# Reading a nanobody interface, edit by edit

Our target is a PadR family transcriptional regulator from the Terrabacteria group.

Target sequence: MISSDGIRGYNDVIILSVLSEGDSYGYAISKRIREVTEELYVIKETTLYSAFNRLEKNGLIQPYPGEVTHGKKRTYYRITEVGKTFLTDKRLEWQQTKEVVNRFMKEG

Starting nanobody, numbered sequentially along the chain: QVQLVESGGGLVQPGGSLRLSCAASGFTFSSSYVAFSGWFRQAPGQGLEAVAAIFRFSGRTYYADSVKGRFTISRDNSKNTLYLQMNSLRAEDTAVYYCAAPLSEPYSFTISESYWGQGTLVTVSS

The predicted pose of the binder on its target:
């Protein structure tokens, strides 16, 4: 399991990637991150909601009230179109970063 | 001290044009730390909507579907100023327009800090 400090600079694009699959809410997003990473990364609730606030303030996601269940509304999030563009731009940057770093970290 | 100052808003008739400007001080739009720079808007009772943006790494521009073909974003690095040319304005373009520059260091994939202007009002009405 990776430490939160070791992954801290990636939480925004990880969350955006999950939301690019479809609208979701906090527990489901956390569960999806565990599934995709085969339990290598379990995001803390406080980290997740801190990232939601940051992404929302920058217009990359939008919250909306979900259906009322058991007398309470669940907050859903959707990735915005500019959020998708941000994610695409960061994915391109990541590929170049990997290309450069791998030339030195690769054995043989 | 970081500051973004928007100007160029006002009252205009449908079909008219406005050019918004956003002058930055305390940082440069061309910095490798600026993830994108762009324009957002908020109409009364509505959420924040991204209108147009220029992304640092790819240089790609984003436009909301509602403004494609009518609005053009541009940046003048020598004046450290971001522009939004708004043509063929419609009543639904009425909103407060904000200039923004979210930061993300080149090897970081999270937003570290964001700079926002105070907004400039655009009213499109007969």
């Amino acid at each position: 399991m990776i430490s939160s400090d070791g992954i801290r600079g990636y939480n925004d694009v990880i969350i955006l990637s999950v939301l690019s699959e479809g609208d979701s809410y906090g527990y489901a997003i956390s569960k999806r991150i565990r599934e995709v990473t085969e339990e290598l990364y379990v995001i803390k609730e406080t980290t997740l909601y801190s990232a939601f606030n940051r992404l929302e303030k920058n217009g990359l996601i939008q919250p909306y009230p979900g259906e009322v269940t058991h007398g309470k509304k669940r907050t859903y999030y959707r990735i915005t179109e500019v959020g998708k563009t941000f994610l695409t731009d960061k994915r391109l940057e990541w590929q170049q970063t990997k290309e450069v770093v791998n030339r030195f970290m690769k054995e043989g | 001290q970081v500051q973004l100052v928007e100007s160029g808003g006002g009252l205009v008739q449908p079909g008219g044009s406005l050019r918004l400007s956003c002058a930055a001080s305390g940082f440069t739009f061309s910095s490798s730390y600026v993830a994108f720079s762009g324009w957002f808007r908020q109409a009364p009772g509505q959420g924040l909507e991204a209108v147009a943006a220029i992304f640092r790494f790819s240089g790609r521009t984003y436009y909301a579907d509602s403004v494609k073909g009518r609005f053009t974003i541009s940046r003048d690095n020598s004046k450290n100023t971001l522009y939004l040319q708004m043509n063929s304005l419609r009543a639904e373009d009425t909103a407060v327009y904000y200039c923004a520059a979210p930061l993300s260091e080149p090897y970081s994939f999270t937003i570290s800090e964001s700079y926002w202007g105070q907004g400039t009002l655009v009213t499109v009405s007969s």

Every structure and binding effect here is computed, and it would take experiments to confirm them.

## The surface around target N58 and F86

We begin in the binder's CDR3. The predicted effect of I111T on binding, judged against the starting design, is a reduction. Binder I111 rests against target R54, N58 and F86. Threonine keeps the backbone hydrogen bonds and adds bonds to target D12 and N58, but both it and binder F40 lose their packing against N58. The new polar contacts apparently do not repay the lost hydrophobic surface. The start remains our parent, the best design so far.

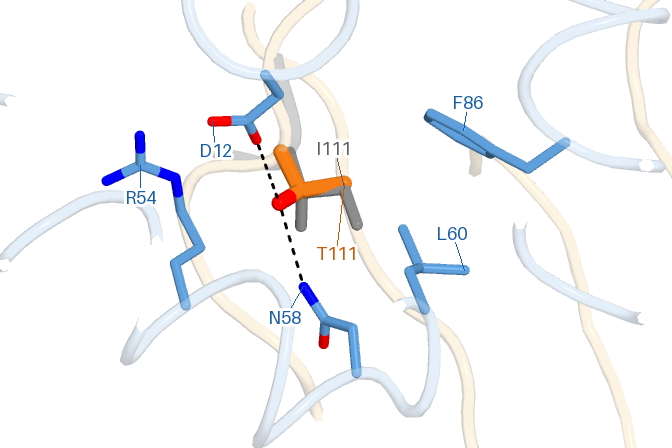
Binder edit I111T, with the old side chain in gray, the new one in orange, and target D12, R54, N58, L60 and F86 in blue. Here and below, any dashes link polar atoms that lie close in one sampled model; the text goes by what most predictions agree on, which may be fewer bonds.

The thing to know about F36Y in CDR1, paired with F55Y in CDR2, is that the pair greatly weakens the predicted interaction. In the parent, binder F36 lies against target L60 and F86, and binder F55 against target V82, T85, F86 and D89. The variant cannot be placed reliably on the target, so we have no new contacts to read. Burying a hydroxyl may be costly, but this variant cannot tell us at which position.

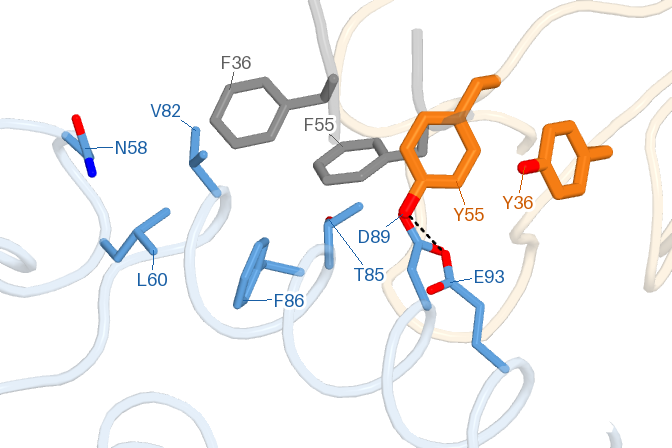
Binder edits F36Y and F55Y, with target N58, L60, V82, T85, F86, D89 and E93.

Next, the binder is altered by P102F in CDR3. Its modelled grip on the target tightens. Both side chains touch target N58, and the larger ring plausibly covers it better. Other contacts shift too: target V82 trades binder A50 and F55 for F36, and binder T110 gains a hydrogen bond to the backbone of target G9. We carry P102F forward.

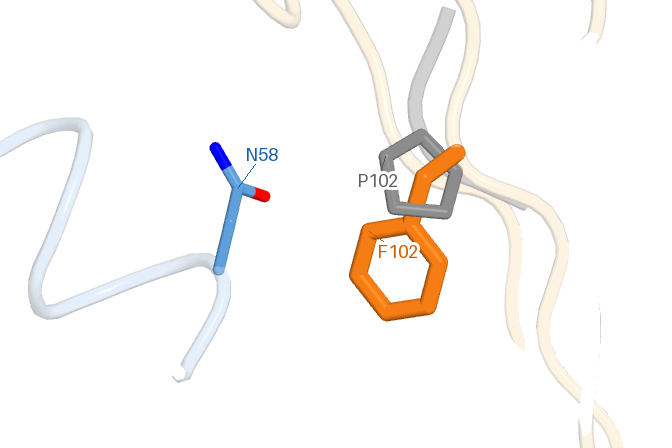
Binder edit P102F beside target N58.

The computed effect of T110F, also in CDR3, is a reduction in binding against this new parent. Threonine sits against target D12 and R54 and hydrogen-bonds to the G9 backbone. Phenylalanine touches G9 and D12, but gives up that bond and the R54 contact. A bulky nonpolar ring probably suits this charged corner poorly, and we keep T110.

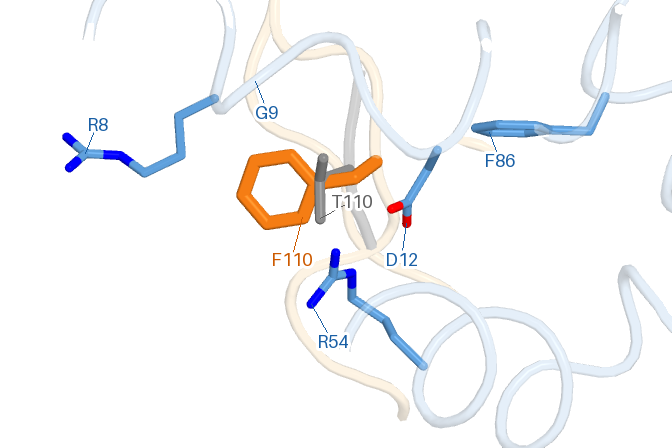
Binder edit T110F, with target R8, G9, D12, R54 and F86.

What matters about F36W in CDR1 is that it is predicted to weaken the interaction. Tryptophan meets the same target residues as phenylalanine, L60, V82 and F86, and the binder even gains packing elsewhere. The contacts do not explain the loss, though the larger ring may fit less comfortably. F36 stays.

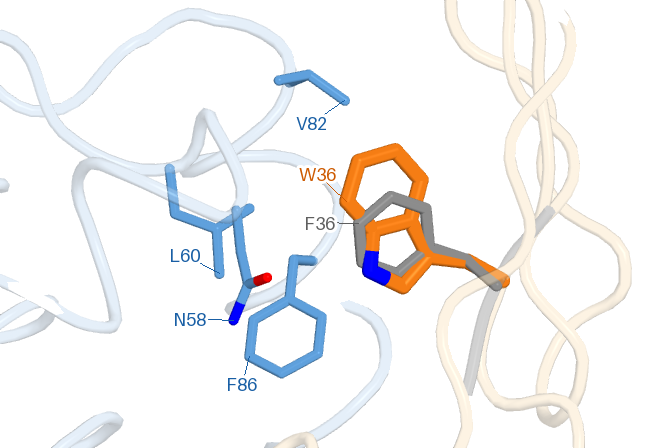
Binder edit F36W, with target N58, L60, V82 and F86.

## CDR1, CDR2 and the contact at target N58

Now we alter CDR1 by Y33R. The binder's predicted grip becomes tighter. Neither tyrosine nor arginine holds a lasting contact with the target, and the only contact change is that binder T110 stops leaning on target D12. That offers no clear reason for the gain. Y33R joins the parent.

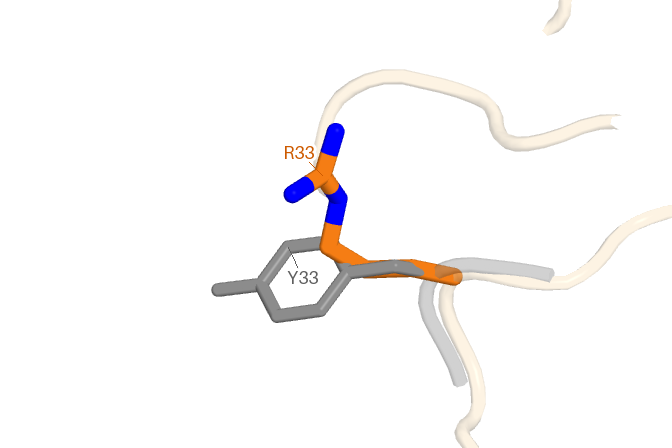
Binder edit Y33R, with no target residue close enough to draw.

The expected effect of T61I on binding, judged against the parent, is neutral. This CDR2 position has no persistent target partner with either side chain, which is presumably why exchanging a polar residue for a hydrophobic one matters little. The parent stands.

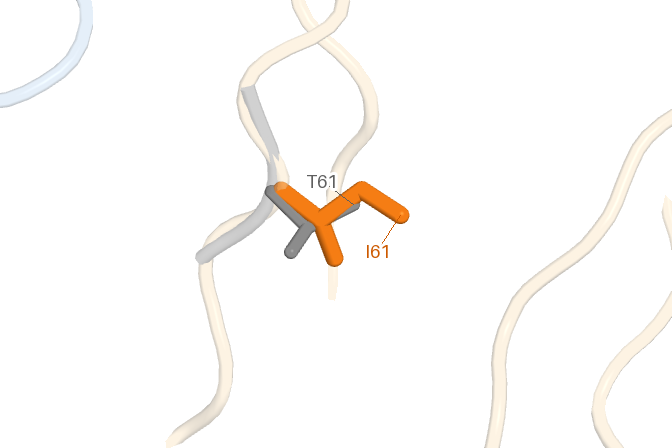
Binder edit T61I, with no target residue near enough to appear.

The thing to know about F102Y in CDR3 is that it leaves the modelled interaction about where it was. Either ring lies against target N58, and the added hydroxyl finds no partner there. So the advantage over proline seems to come with the aromatic ring. We stay with F102.

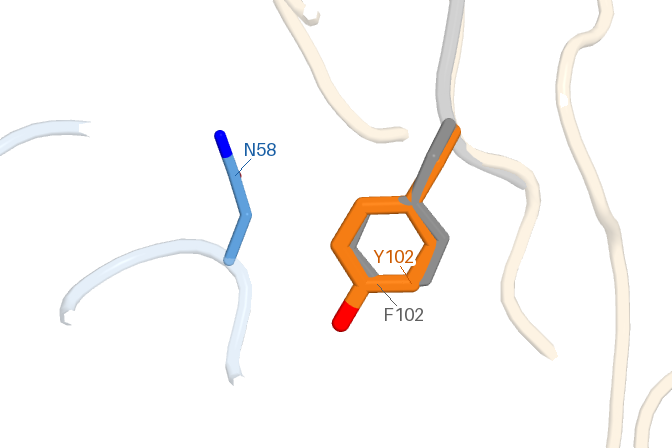
Binder edit F102Y beside target N58.

## Around target G9, K90 and E93

The binder is next altered by F109L in CDR3. Its computed grip loosens sharply. F109 nestles among target Y10, V13, K90, E93 and W94, while its backbone hydrogen-bonds to that of target G9. Leucine preserves the backbone bond but no longer reaches E93 or W94. Hydrophobicity alone appears insufficient: this site seems to need the reach and flat face of a ring. The edit is dropped.

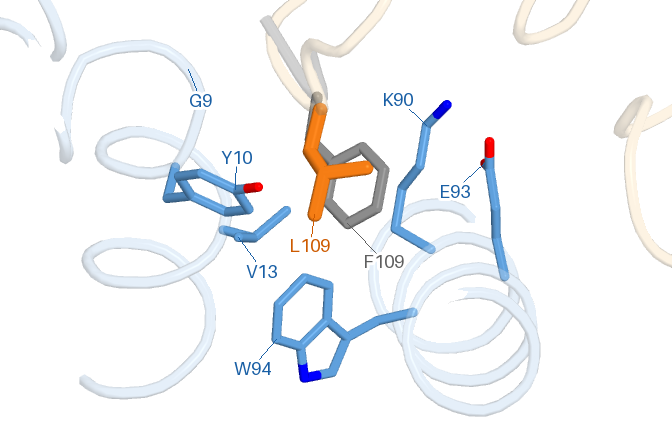
Binder edit F109L among target G9, Y10, V13, K90, E93 and W94.

The predicted effect of R56W in CDR2 together with S108Y in CDR3 is a reduction in binding. Binder R56 forms a salt bridge with target E93, whereas tryptophan only grazes target D89 and E93. Binder S108 just brushes target G9, while tyrosine settles against it and hydrogen-bonds to target R8. One site loses contact as the other gains, and we cannot assign the outcome to either. Neither edit is kept.

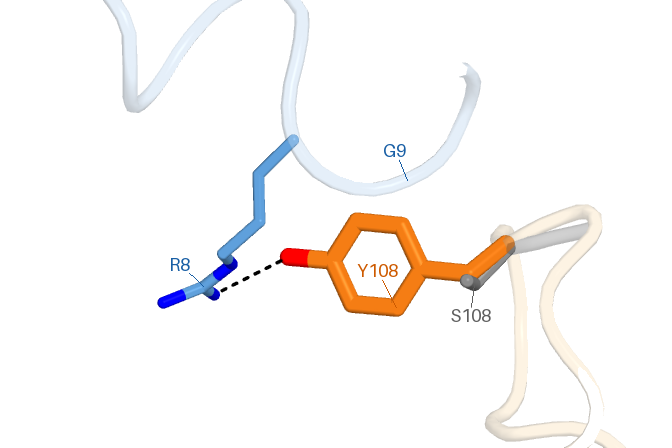
Binder edit S108Y, with target R8 and G9.

The point about R56N, combined with S104L in CDR3, is that the pair strengthens the predicted interaction. Asparagine also gives up the salt bridge to target E93, so that bridge looks dispensable, at least in this combination. Binder S104 has no stable target contact in the parent, but leucine reaches target F86, and binder A35 now touches F86 as well. Better cover for that hydrophobic ring is a plausible explanation, although the edits are never separated. Both go forward.

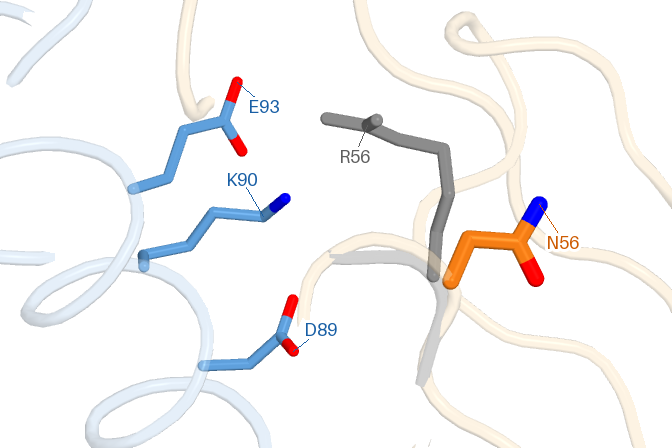
Binder edit R56N, with target D89, K90 and E93.

We return to CDR3 and alter it by F109Y. The modelled grip stays much as it was. Tyrosine retains all of phenylalanine's contacts and adds a hydrogen bond to the backbone of target W94. That bond may only offset the cost of taking a hydroxyl out of water. The parent keeps F109.

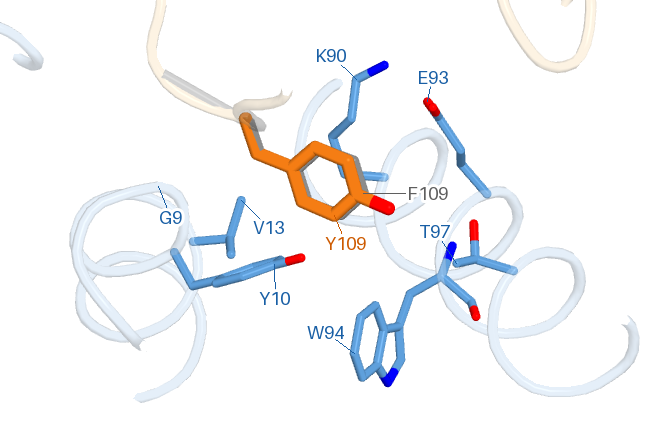
Binder edit F109Y among target G9, Y10, V13, K90, E93, W94 and T97.

One residue along, the computed effect of T110E on binding is neutral. In this parent, threonine touches only target R54. Glutamate makes a salt bridge with R54 and reaches target G9 and D12, but brings its negative charge close to that of D12. Attraction and repulsion may roughly cancel, and T110 remains.

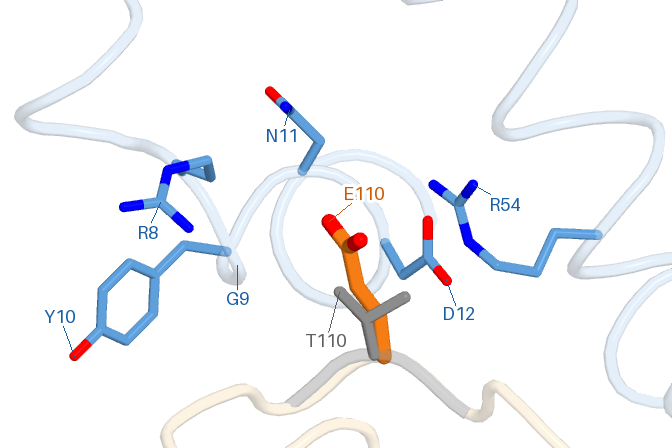
Binder edit T110E, with target R8, G9, Y10, N11, D12 and R54.

## Along the target helix from E81 to W94

The thing to know about R60S in CDR2 is that it makes little difference to the predicted interaction. Arginine lies against target T88, and the shorter serine loses that contact. We can infer that it contributes little. The parent is unchanged.

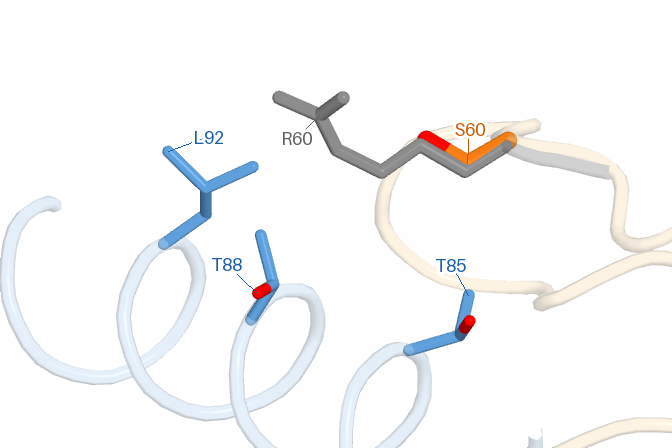
Binder edit R60S, with target T85, T88 and L92.

In CDR1, the binder is altered by A35H. Its expected grip becomes far looser. Alanine tucks its methyl group against target F86. Histidine also touches F86 and adds packing and a hydrogen bond with target K90, but neighbouring binder F36 loses target V82. Crowding is a reasonable guess: a larger residue can make contacts of its own while disturbing the fit around it. We keep alanine.

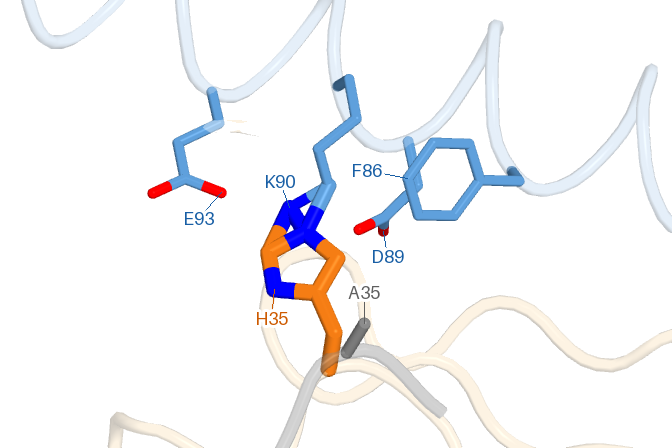
Binder edit A35H, with target F86, D89, K90 and E93.

The modelled effect of Y62L in CDR2, judged against the parent, is neutral. Leucine lies against target E81 and V82 just as tyrosine does. This spot seems to accept an aliphatic surface as readily as an aromatic one. Y62 is retained.

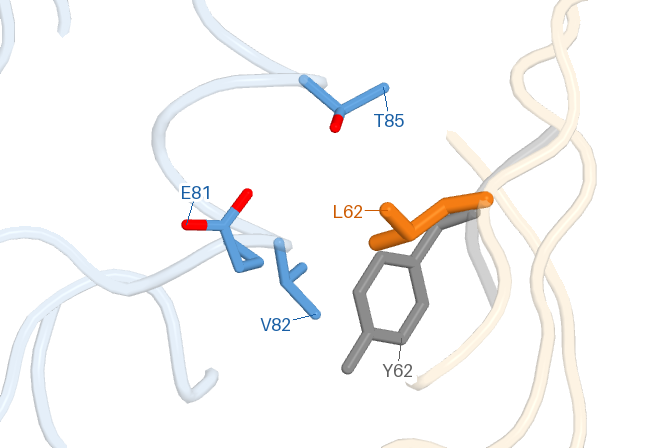
Binder edit Y62L, with target E81, V82 and T85.

What to remember about F109W in CDR3 is that it leaves the computed interaction essentially alone. Tryptophan keeps the backbone bond to target G9 and the whole set of packing partners, including target E93 and W94. All three aromatic residues reach those two, and leucine does not, which supports the idea that the site needs a ring. F109 stays in place.

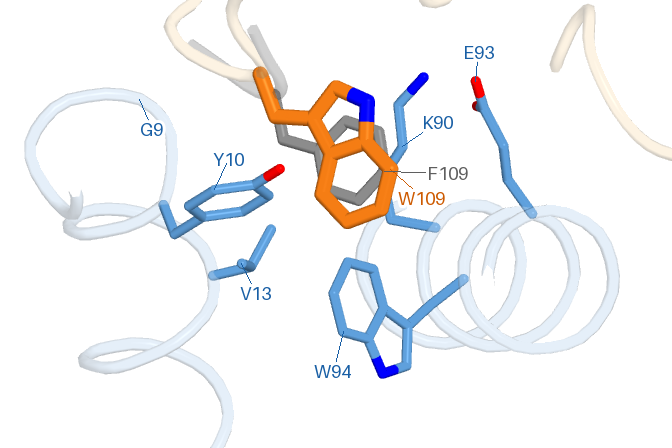
Binder edit F109W among target G9, Y10, V13, K90, E93 and W94.

The binder is altered by F55Y in CDR2, this time on its own. Its predicted grip is about the same. The ring still rests on target T85, F86 and D89, and the variant adds a hydrogen bond to the backbone of target V82. This points to F36Y, or the combination, as the trouble in the earlier double edit, though the parent has changed since then. We keep F55.

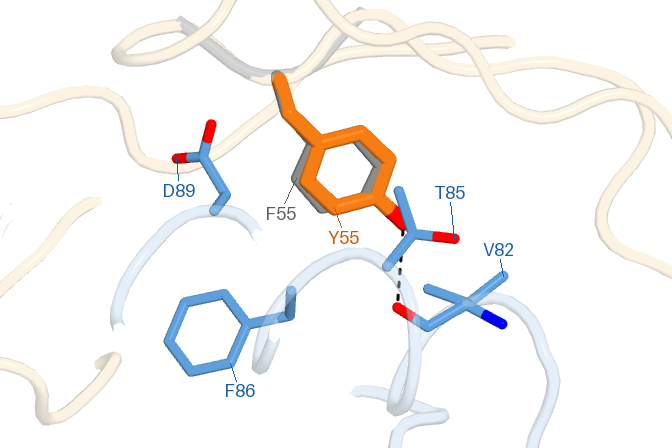
Binder edit F55Y, with target V82, T85, F86 and D89.

## The whole interface

The best design overall carries Y33R, R56N, P102F and S104L. It is predicted to bind far better than the start, and its interface is modelled with confidence.

Final sequence: QVQLVESGGGLVQPGGSLRLSCAASGFTFSSSRVAFSGWFRQAPGQGLEAVAAIFNFSGRTYYADSVKGRFTISRDNSKNTLYLQMNSLRAEDTAVYYCAAFLLEPYSFTISESYWGQGTLVTVSS

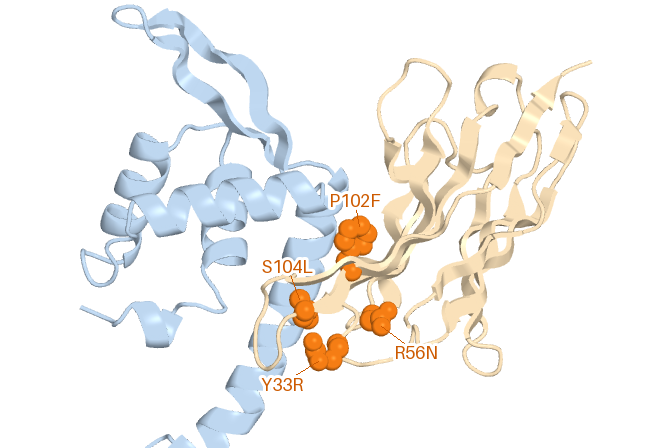
The final complex, with the target in pale blue, the binder in pale orange, and side chains that differ from the start as orange spheres.

So what does this target want? The predictions favor an aromatic residue at binder position 109, reaching across target Y10, V13, K90, E93 and W94. Phenylalanine, tyrosine and tryptophan serve about equally. They also favor a close-fitting hydrophobic collar around target F86, made of a small A35, phenylalanine at 36, a ring at 55, and the aliphatic L104 and I111. The support for L104 comes only in company with N56.

Beyond that core, the predictions favor phenylalanine or tyrosine at binder 102 against target N58, and arginine at binder 33 for reasons the contacts leave open. Binder 110 does as well with glutamate as with threonine, and positions 60 to 62 tolerate the edits tried. Binder F57 against target L92, E93 and Q96, and binder S58 hydrogen-bonded to target D89, are present in both the first and final designs, but their importance is untested.

The predictions steer us away from leucine at binder 109, threonine at 111, phenylalanine at 110, and extra bulk at 35 or 36. On this surface, they tend to favor a well-fitting side chain over one that simply adds a hydrogen bond.